The starting design is a nanobody modelled against ubiquitin-related modifier 1, a small eukaryotic protein of the ubiquitin fold. All structures here are computed, and every verdict on binding comes from a prediction about the interface, with nothing measured.

Target sequence: MSSKAKLEEIPITVDFSGGLEMLFDNQRRHSISLPAKDTEGKPVTIAFLIDYICKKLMKDPRTDLFVLDNHIRPGILVLINDADWELEGEEAYEIQPNDNILFVSTLHGG

Starting nanobody: QVQLVESGGGLVQVGGSLRLSCVVSGSVSYMLIIGWYRQAPGKRREMVADIDIDGYIDYAGSVKGRFTISRDNAKKTSYLQMNNVKPEDTGVYYCRLIYRRLYWGQGTQVTVSS

The predicted pose of the binder on its target:
């Protein structure tokens, strides 16, 4: 009977580039709201976002062009507020309100 | 080795113009995304403009209409034309390349004086 419990939501922007936008009906920029906590009550992270993208945003069934074994596919860079996610904790980064997350495929051929 | 070298910085009067250049050299076949970032003293580095390989351009709201980014693929060069500069445009301007990872230049100082 907890119909009144409301999860705090976190507004973010997610962008796709380097060809990845084709998996999302060529829409580069997505404004979305995430719950602040996952189903276990833990803060949502980039790992949560990657799963969300595959299940809720992706329009193309070829999820293997984006993730492999629940991790971002090698060759895709992830930028958190214009910084490489390696500097921010990668999959474990705790998402903050108004974050800008960019996924860029570097496998674009010349 | 990938190197990014910015040039064109200096002193410019309010309302004036300045053109920055960023030359990419080394083992780089193409510029996937190249852009300009700036940092004023005591502030975080912020995006100014990006241009991707397909020509899609994104500008920070504070420079839109005043600054123009361009790229020359044959010369592996990006330009930032800064027009109608304001005191708040003062800072170190860094070139950023996305190729197989992020690469940053060392920066060029722009100082807007009245």
């Amino acid at each position: 009977m907890s119909s009144k419990a409301k999860l705090e939501e976190i507004p973010i922007t997610v962008d796709f580039s380097g060809g990845l936008e084709m998996l999302f009906d060529n829409q580069r920029r997505h404004s979305i709201s995430l719950p602040a906590k996952d189903t276990e009550g833990k803060p949502v992270t980039i790992a949560f976002l990657i799963d969300y993208i595959c299940k809720k945003l992706m329009k193309d069934p070829r999820t293997d062009l984006f993730v492999l074994d629940n991790h971002i596919r090698p060759g895709i860079l992830v930028l958190i507020n214009d910084a490489d996610w390696e500097l921010e904790g990668e999959e474990a980064y705790e998402i903050q309100p108004n974050d800008n997350i960019l996924f860029v495929s570097t496998l674009h051929g010349g | 080795q990938v190197q990014l070298v910015e040039s064109g910085g200096g002193l410019v009067q309010v309302g004036g113009s300045l053109r920055l250049s960023c030359v990419v050299s080394g083992s780089v076949s193409y510029m996937l995304i190249i852009g300009w970032y700036r940092q004023a003293p005591g502030k975080r580095r912020e995006m100014v403009a990006d241009i991707d390989i397909d020509g899609y351009i994104d500008y920070a709201g504070s420079v839109k209409g005043r600054f123009t980014i361009s790229r020359d693929n044959a010369k592996k060069t990006s330009y930032l034309q800064m027009n109608n500069v304001k005191p708040e445009d003062t800072g170190v301007y860094y070139c950023r390349l996305i190729y197989r990872r992020l690469y940053w230049g060392q920066g060029t100082q722009v100082t807007v004086s009245s």

Residues are numbered sequentially along each chain, without an antibody numbering scheme. In the nanobody's CDR1, Leu32 lies against target Val104, Thr106 and His108. In CDR2, Asp52 and Asp58 form salt bridges with target Arg28 and Arg29 respectively, Tyr56 rests on that same Arg28, Ile53 meets target His108, and Asp54 sits near the similarly charged target Glu21. Framework Tyr37 and CDR3 Arg96 engage target Asp82, while CDR3 Leu102 covers target Leu79 and Asp84. Each variant carries mutations in the nanobody and is compared with the reference, the best design so far, which changes only when a variant surpasses it.

The first variant, M31L+I34V+Y56D, replaces two residues with no lasting hold on the target, along with the tyrosine on target Arg28. It is predicted to impair binding. No reliable complex emerges, so new contacts cannot be read, although Tyr56 is the obvious suspect.

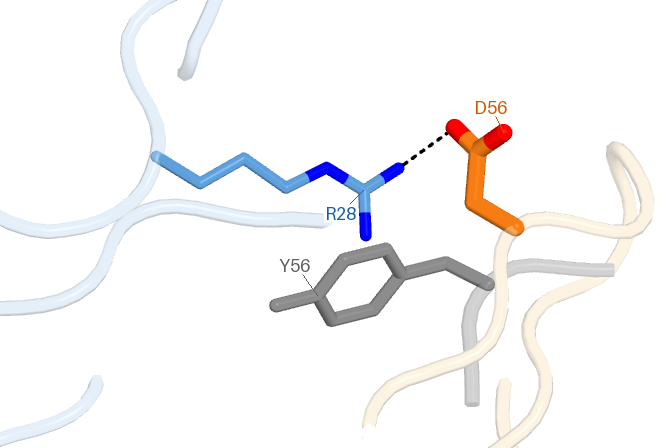
Y56D beside target Arg28, with the old side chain gray, the new one orange and target residues blue. Only one of the repeated predictions is pictured each time, with dashes for its possible hydrogen bonds; the text goes by what most predictions agree on, which may be fewer bonds.

I53L+R100E alters the isoleucine on target His108 and an arginine that grazes target Leu77 and Thr106. The pair is predicted to improve binding and becomes the reference. Leu53 loses its hold on the target and Glu100 remains peripheral, so contacts do not explain the gain.

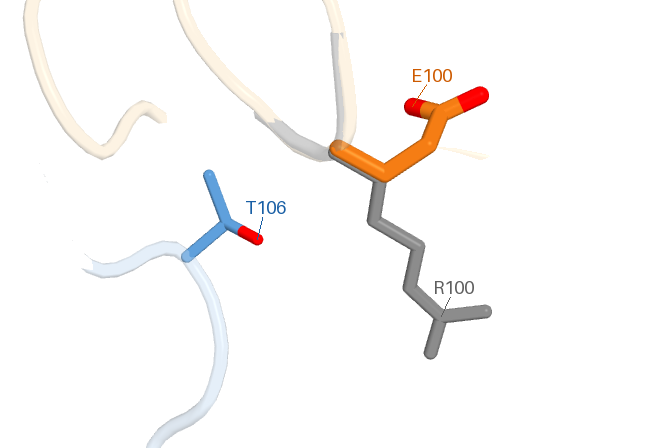
R100E beside target Thr106.

D52E lengthens the acid paired with target Arg28 by one methylene. This is predicted to improve binding, and Glu52 is carried forward. It keeps the salt bridge and adds a hydrogen bond to target Ser17. The extra reach probably lets it serve both partners, outweighing the loss of a hydrogen bond between nanobody Tyr37 and target Asp82.

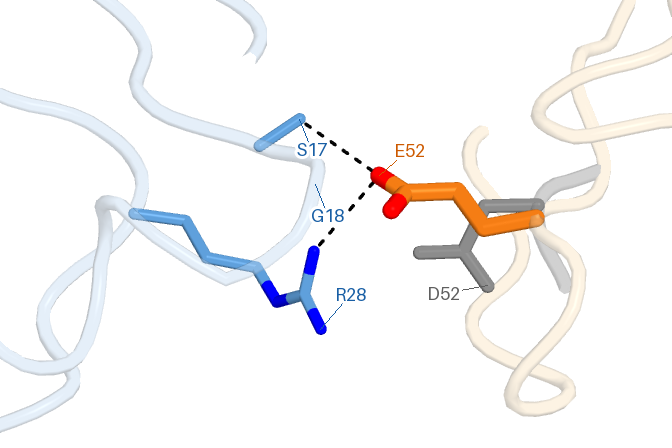
D52E with target Ser17, Gly18 and Arg28.

In this reference, nanobody Asp54 also pairs with target Arg28, Arg101 brushes target Leu77, and Leu102 covers target Leu79, Ala83 and Asp84. D54R+R101V+L102K changes all three and is predicted to impair binding severely. The nanobody cannot be placed with confidence. Positive charge facing an arginine, or lysine on a partly nonpolar patch, could be responsible.

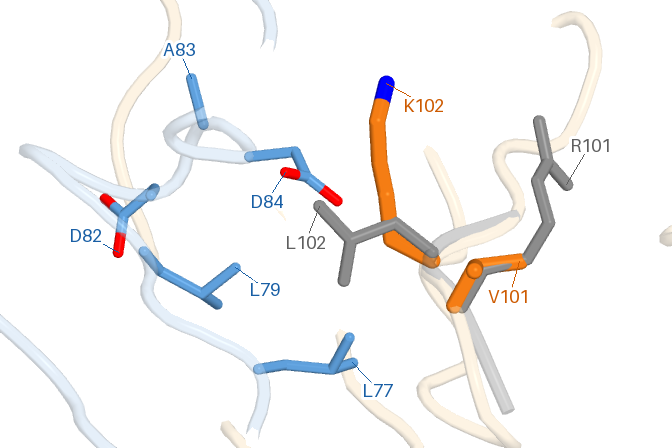
L102K and R101V near target Leu77, Leu79, Asp82, Ala83 and Asp84, with the variant laid onto the earlier design's pose.

L53N+Y56L+D58A replaces a leucine without a stable partner, the tyrosine on target Arg28 and the acid paired with target Arg29. Together they are predicted to impair binding greatly. Leu56 still meets the arginine and nanobody Leu32 gains contact with target Val104, but Ala58 cannot form a salt bridge. Both the missing charge and the missing ring may contribute.

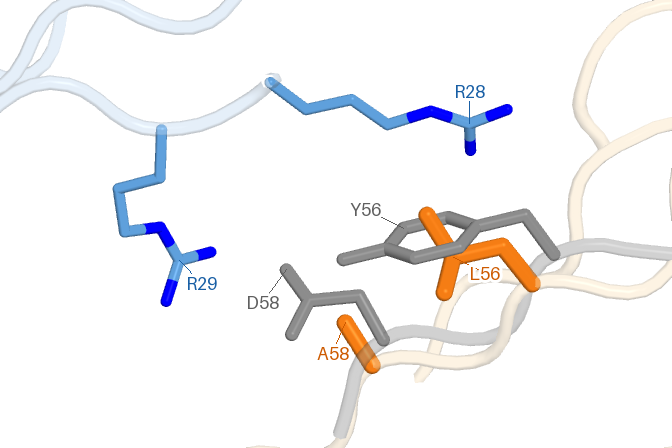
Y56L and D58A with target Arg28 and Arg29.

D54F+L102I exchanges the acid between target Glu21 and Arg28 for an aromatic residue and reshapes the leucine over target Leu79, Ala83 and Asp84. The variant is predicted to impair binding sharply. Phe54 finds no partner, and Ile102 loses target Ala83. Any relief from repulsion by target Glu21 apparently fails to cover these losses.

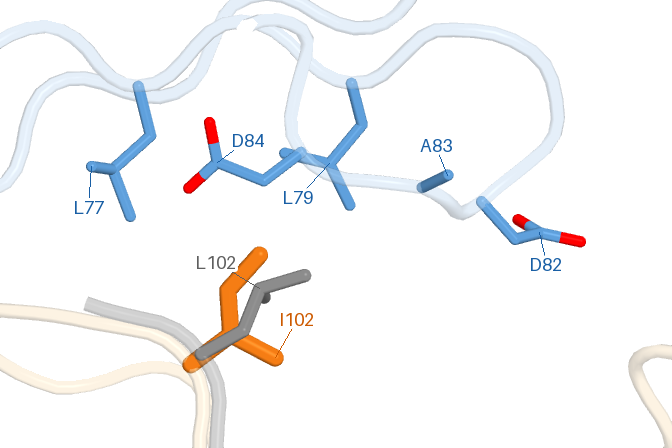
L102I with target Leu77, Leu79, Asp82, Ala83 and Asp84.

E52D+Y99F shortens the acid linking target Ser17 and Arg28, and removes the hydroxyl from a tyrosine that skims target Thr106. It is predicted to impair binding. Phe99 keeps its light contact, while Asp52 retains only the salt bridge, consistent with the hydrogen bond to the serine being useful.

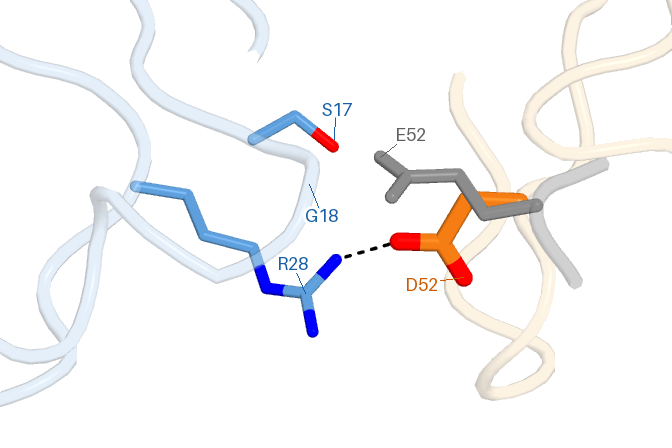
E52D with target Ser17, Gly18 and Arg28.

Y56I changes only the tyrosine on target Arg28. This mutation is predicted to impair binding. Isoleucine still touches the arginine, but a branched aliphatic group probably makes a poorer partner than a flat ring, which can offer cation–π attraction.

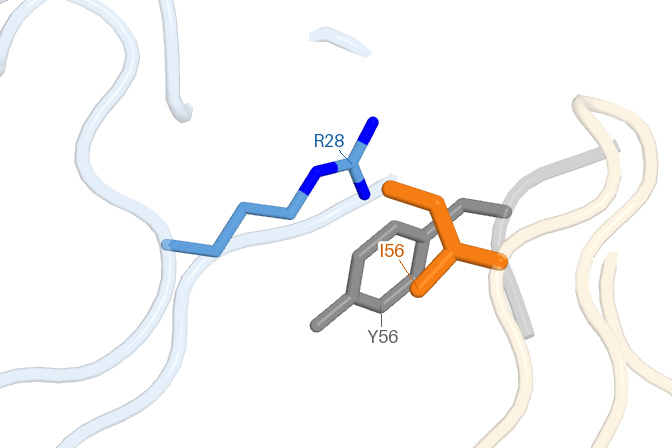
Y56I beside target Arg28.

Y56D, now alone, puts a short acid in place of that ring on target Arg28. It is predicted to impair binding substantially. Asp56 does not engage the target, and the surrounding contacts shift. Nanobody Asp50 pairs with target Arg28 while Asp54 lets go, and Glu52 approaches the negative target Glu21. Nanobody Tyr37 regains its hydrogen bond to target Asp82, but Leu102 leaves target Asp84. The tyrosine seems to help organize this region.

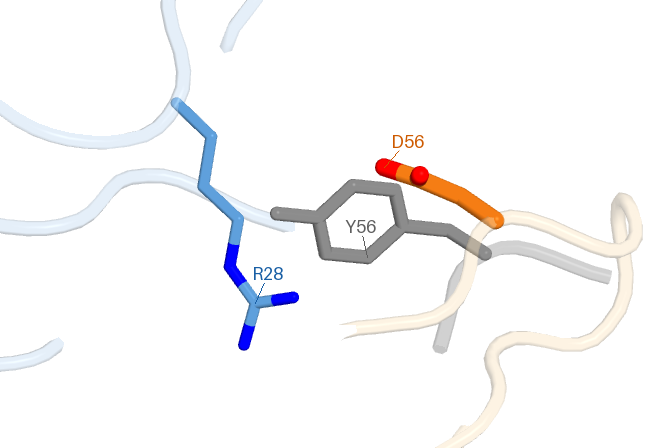
Y56D beside target Arg28.

L32N makes a polar residue of the leucine, which in the reference rests on target Thr106 and His108. The change is predicted to impair binding. Asn32 forms a hydrogen bond to the backbone of target Ser105, apparently a poor exchange for leucine's nonpolar packing.

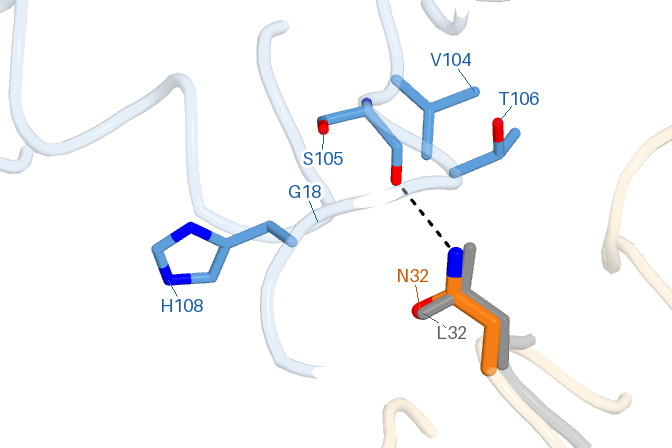
L32N with target Gly18, Val104, Ser105, Thr106 and His108.

E52I removes the carboxylate shared by target Ser17 and Arg28. It is predicted to impair binding markedly. The nanobody adopts a different pose, with Ile52 against target Thr106, suggesting that the polar contacts help set its orientation.

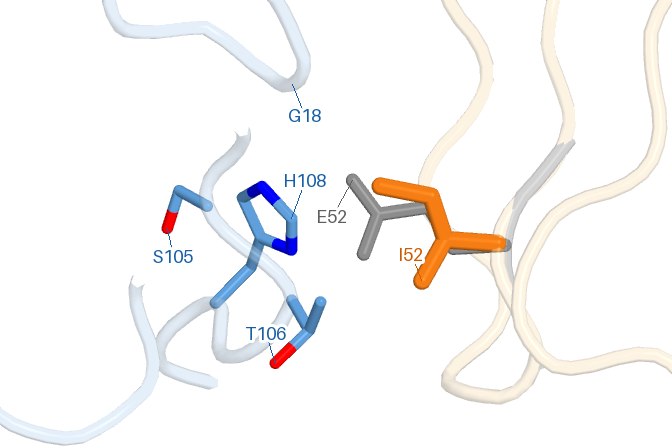
E52I with target Gly18, Ser105, Thr106 and His108, with the old binder laid onto the new pose.

Y56I+L102F replaces the ring on target Arg28 and enlarges the leucine over target Leu79, Ala83 and Asp84. The combination is predicted to impair binding severely, and the docking is uncertain. Since Y56I alone costs less, phenylalanine probably adds to the damage, perhaps through its bulk.

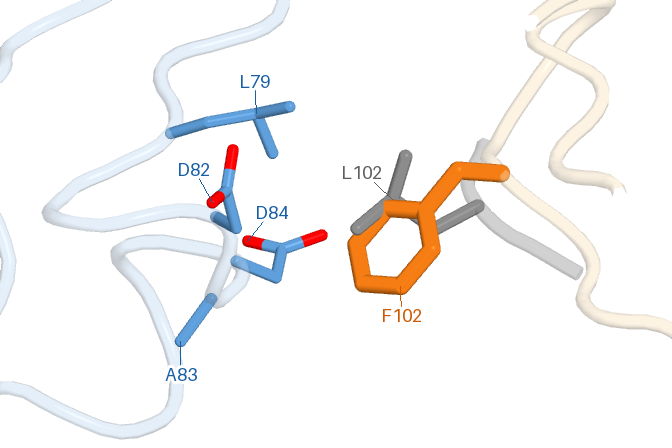
L102F with target Leu79, Asp82, Ala83 and Asp84.

Y56E substitutes a longer acid for the tyrosine on target Arg28. It is predicted to impair binding, though less than aspartate. Glu56 lies along the arginine without forming a salt bridge. Its length may preserve some packing, but opposite charge does not make up for the ring.

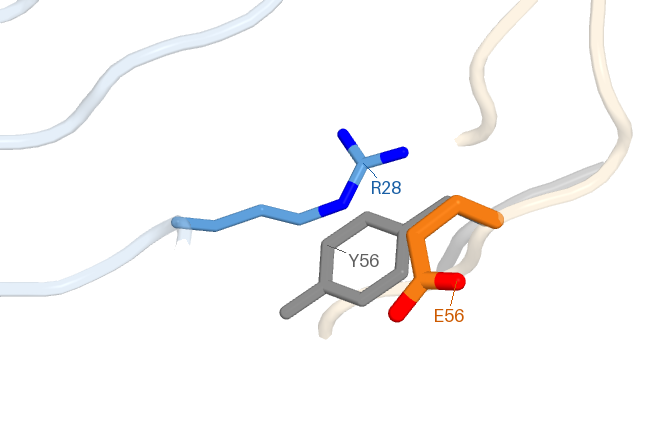
Y56E beside target Arg28.

D54F+Y56L+R101M changes an acid and a tyrosine that both engage target Arg28, plus the arginine at the edge of target Leu77. The prediction is that it impairs binding greatly. No dependable arrangement is found, plausibly because target Arg28 loses its partners together.

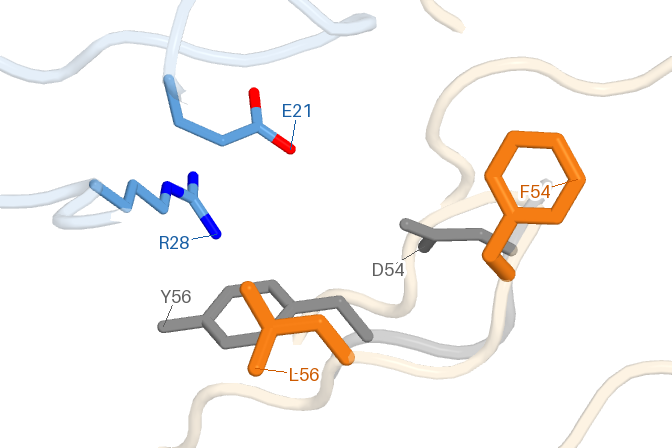
D54F and Y56L with target Glu21 and Arg28.

E100R restores the original arginine where glutamate lightly touches target Leu77 and Thr106. The reversal is predicted to impair binding. Contacts stay the same and offer no explanation, but this isolated change supports a role for Glu100 in the earlier gain, possibly through longer-range electrostatics.

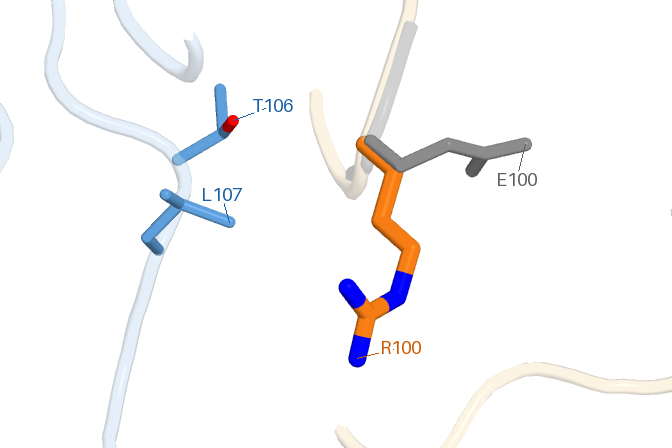
E100R with target Thr106 and Leu107.

Y56V+D58G+L102Y alters the residues facing target Arg28, Arg29 and the Leu79 patch. It is predicted to impair binding heavily. The modelled placement is unreliable, and with a ring, a charge and a leucine all replaced, the cost cannot be apportioned.

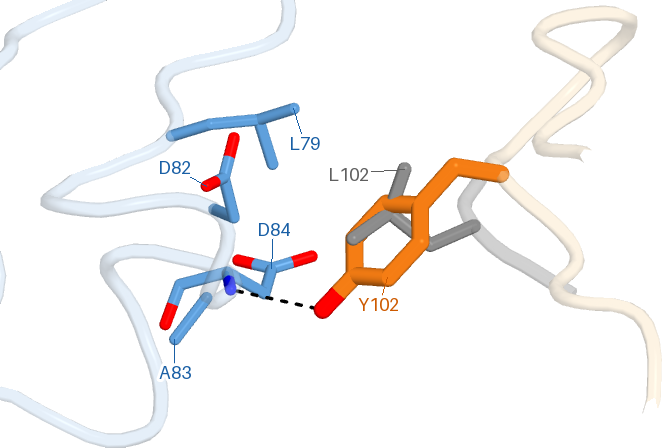
L102Y with target Leu79, Asp82, Ala83 and Asp84.

D58E+Y99L lengthens the acid paired with target Arg29 and replaces the tyrosine skimming target Thr106. These mutations are predicted to impair binding. Leu99 makes only glancing contact with target Leu77 and Thr106. Glu58 keeps the salt bridge but comes near target Asp15, so its extra reach may introduce repulsion.

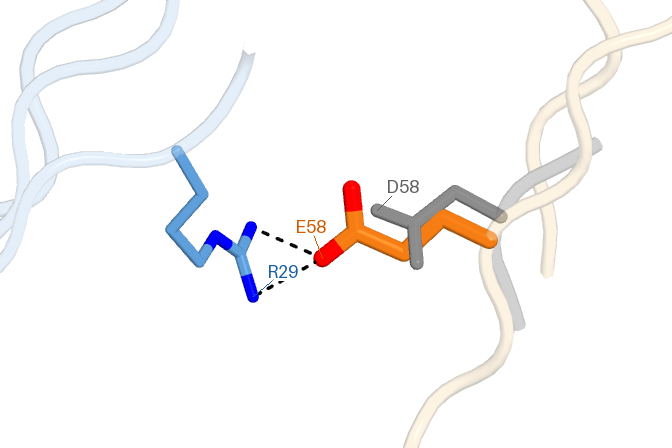
D58E beside target Arg29.

Y30R+I33H+E52T changes a tyrosine on target His108, an isoleucine grazing target Ser17 and Val104, and the glutamate linking target Ser17 and Arg28. This variant is predicted to improve binding and becomes the reference. Arg30 meets target Gly110, His33 lies against target Ser17 and hydrogen bonds to it, and Thr52 only brushes target Arg28. Nanobody Leu32 trades target His108 for Val104, and Tyr37 recovers its hydrogen bond to target Asp82. His33 may take over the glutamate's role at the serine, though no mutation can be credited separately.

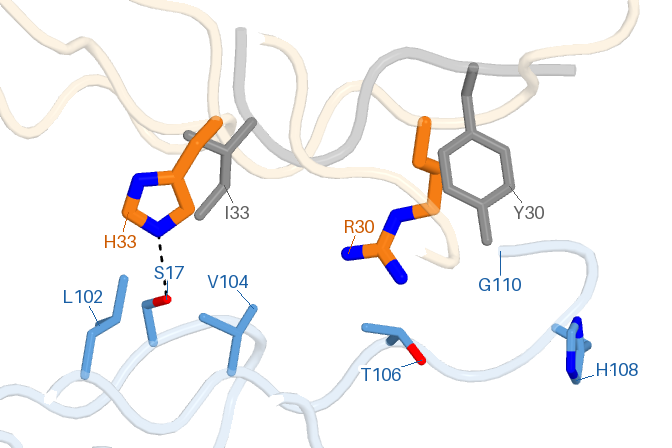
Y30R and I33H with target Ser17, Leu102, Val104, Thr106, His108 and Gly110.

That variant is the best overall. It differs from the start by Y30R+I33H+D52T+I53L+R100E, has a confidently modelled interface, and is predicted to improve binding greatly over the starting design.

Final nanobody: QVQLVESGGGLVQVGGSLRLSCVVSGSVSRMLHIGWYRQAPGKRREMVADITLDGYIDYAGSVKGRFTISRDNAKKTSYLQMNNVKPEDTGVYYCRLIYERLYWGQGTQVTVSS

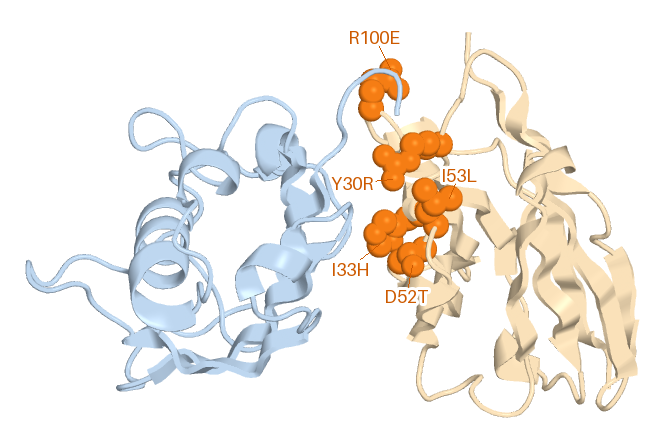
The whole final complex, with the target pale blue, the binder pale orange and side chains that differ from the start as orange spheres.

Against this target, the predictions favor a ring and short acids facing its neighboring arginines: nanobody Tyr56 and Asp54 for Arg28, and Asp58 for Arg29. They also favor a hydrogen bond to target Ser17, supplied by nanobody Glu52 or, alongside Thr52 and Arg30, by His33. Nonpolar side chains suit the target's strands, with nanobody Leu32 and Ile98 on Val104 and nanobody Leu102 on Leu79, while framework Tyr37 provides a hydrogen bond to target Asp82. At peripheral nanobody position 100, glutamate is preferred to arginine.

The changes most clearly disfavored are aliphatic or acidic replacements for Tyr56, asparagine at 32, and isoleucine in place of Glu52. The predictions also favor leaving nanobody Asp54, Asp58 and Leu102 intact, though that advice rests on variants carrying several mutations at once.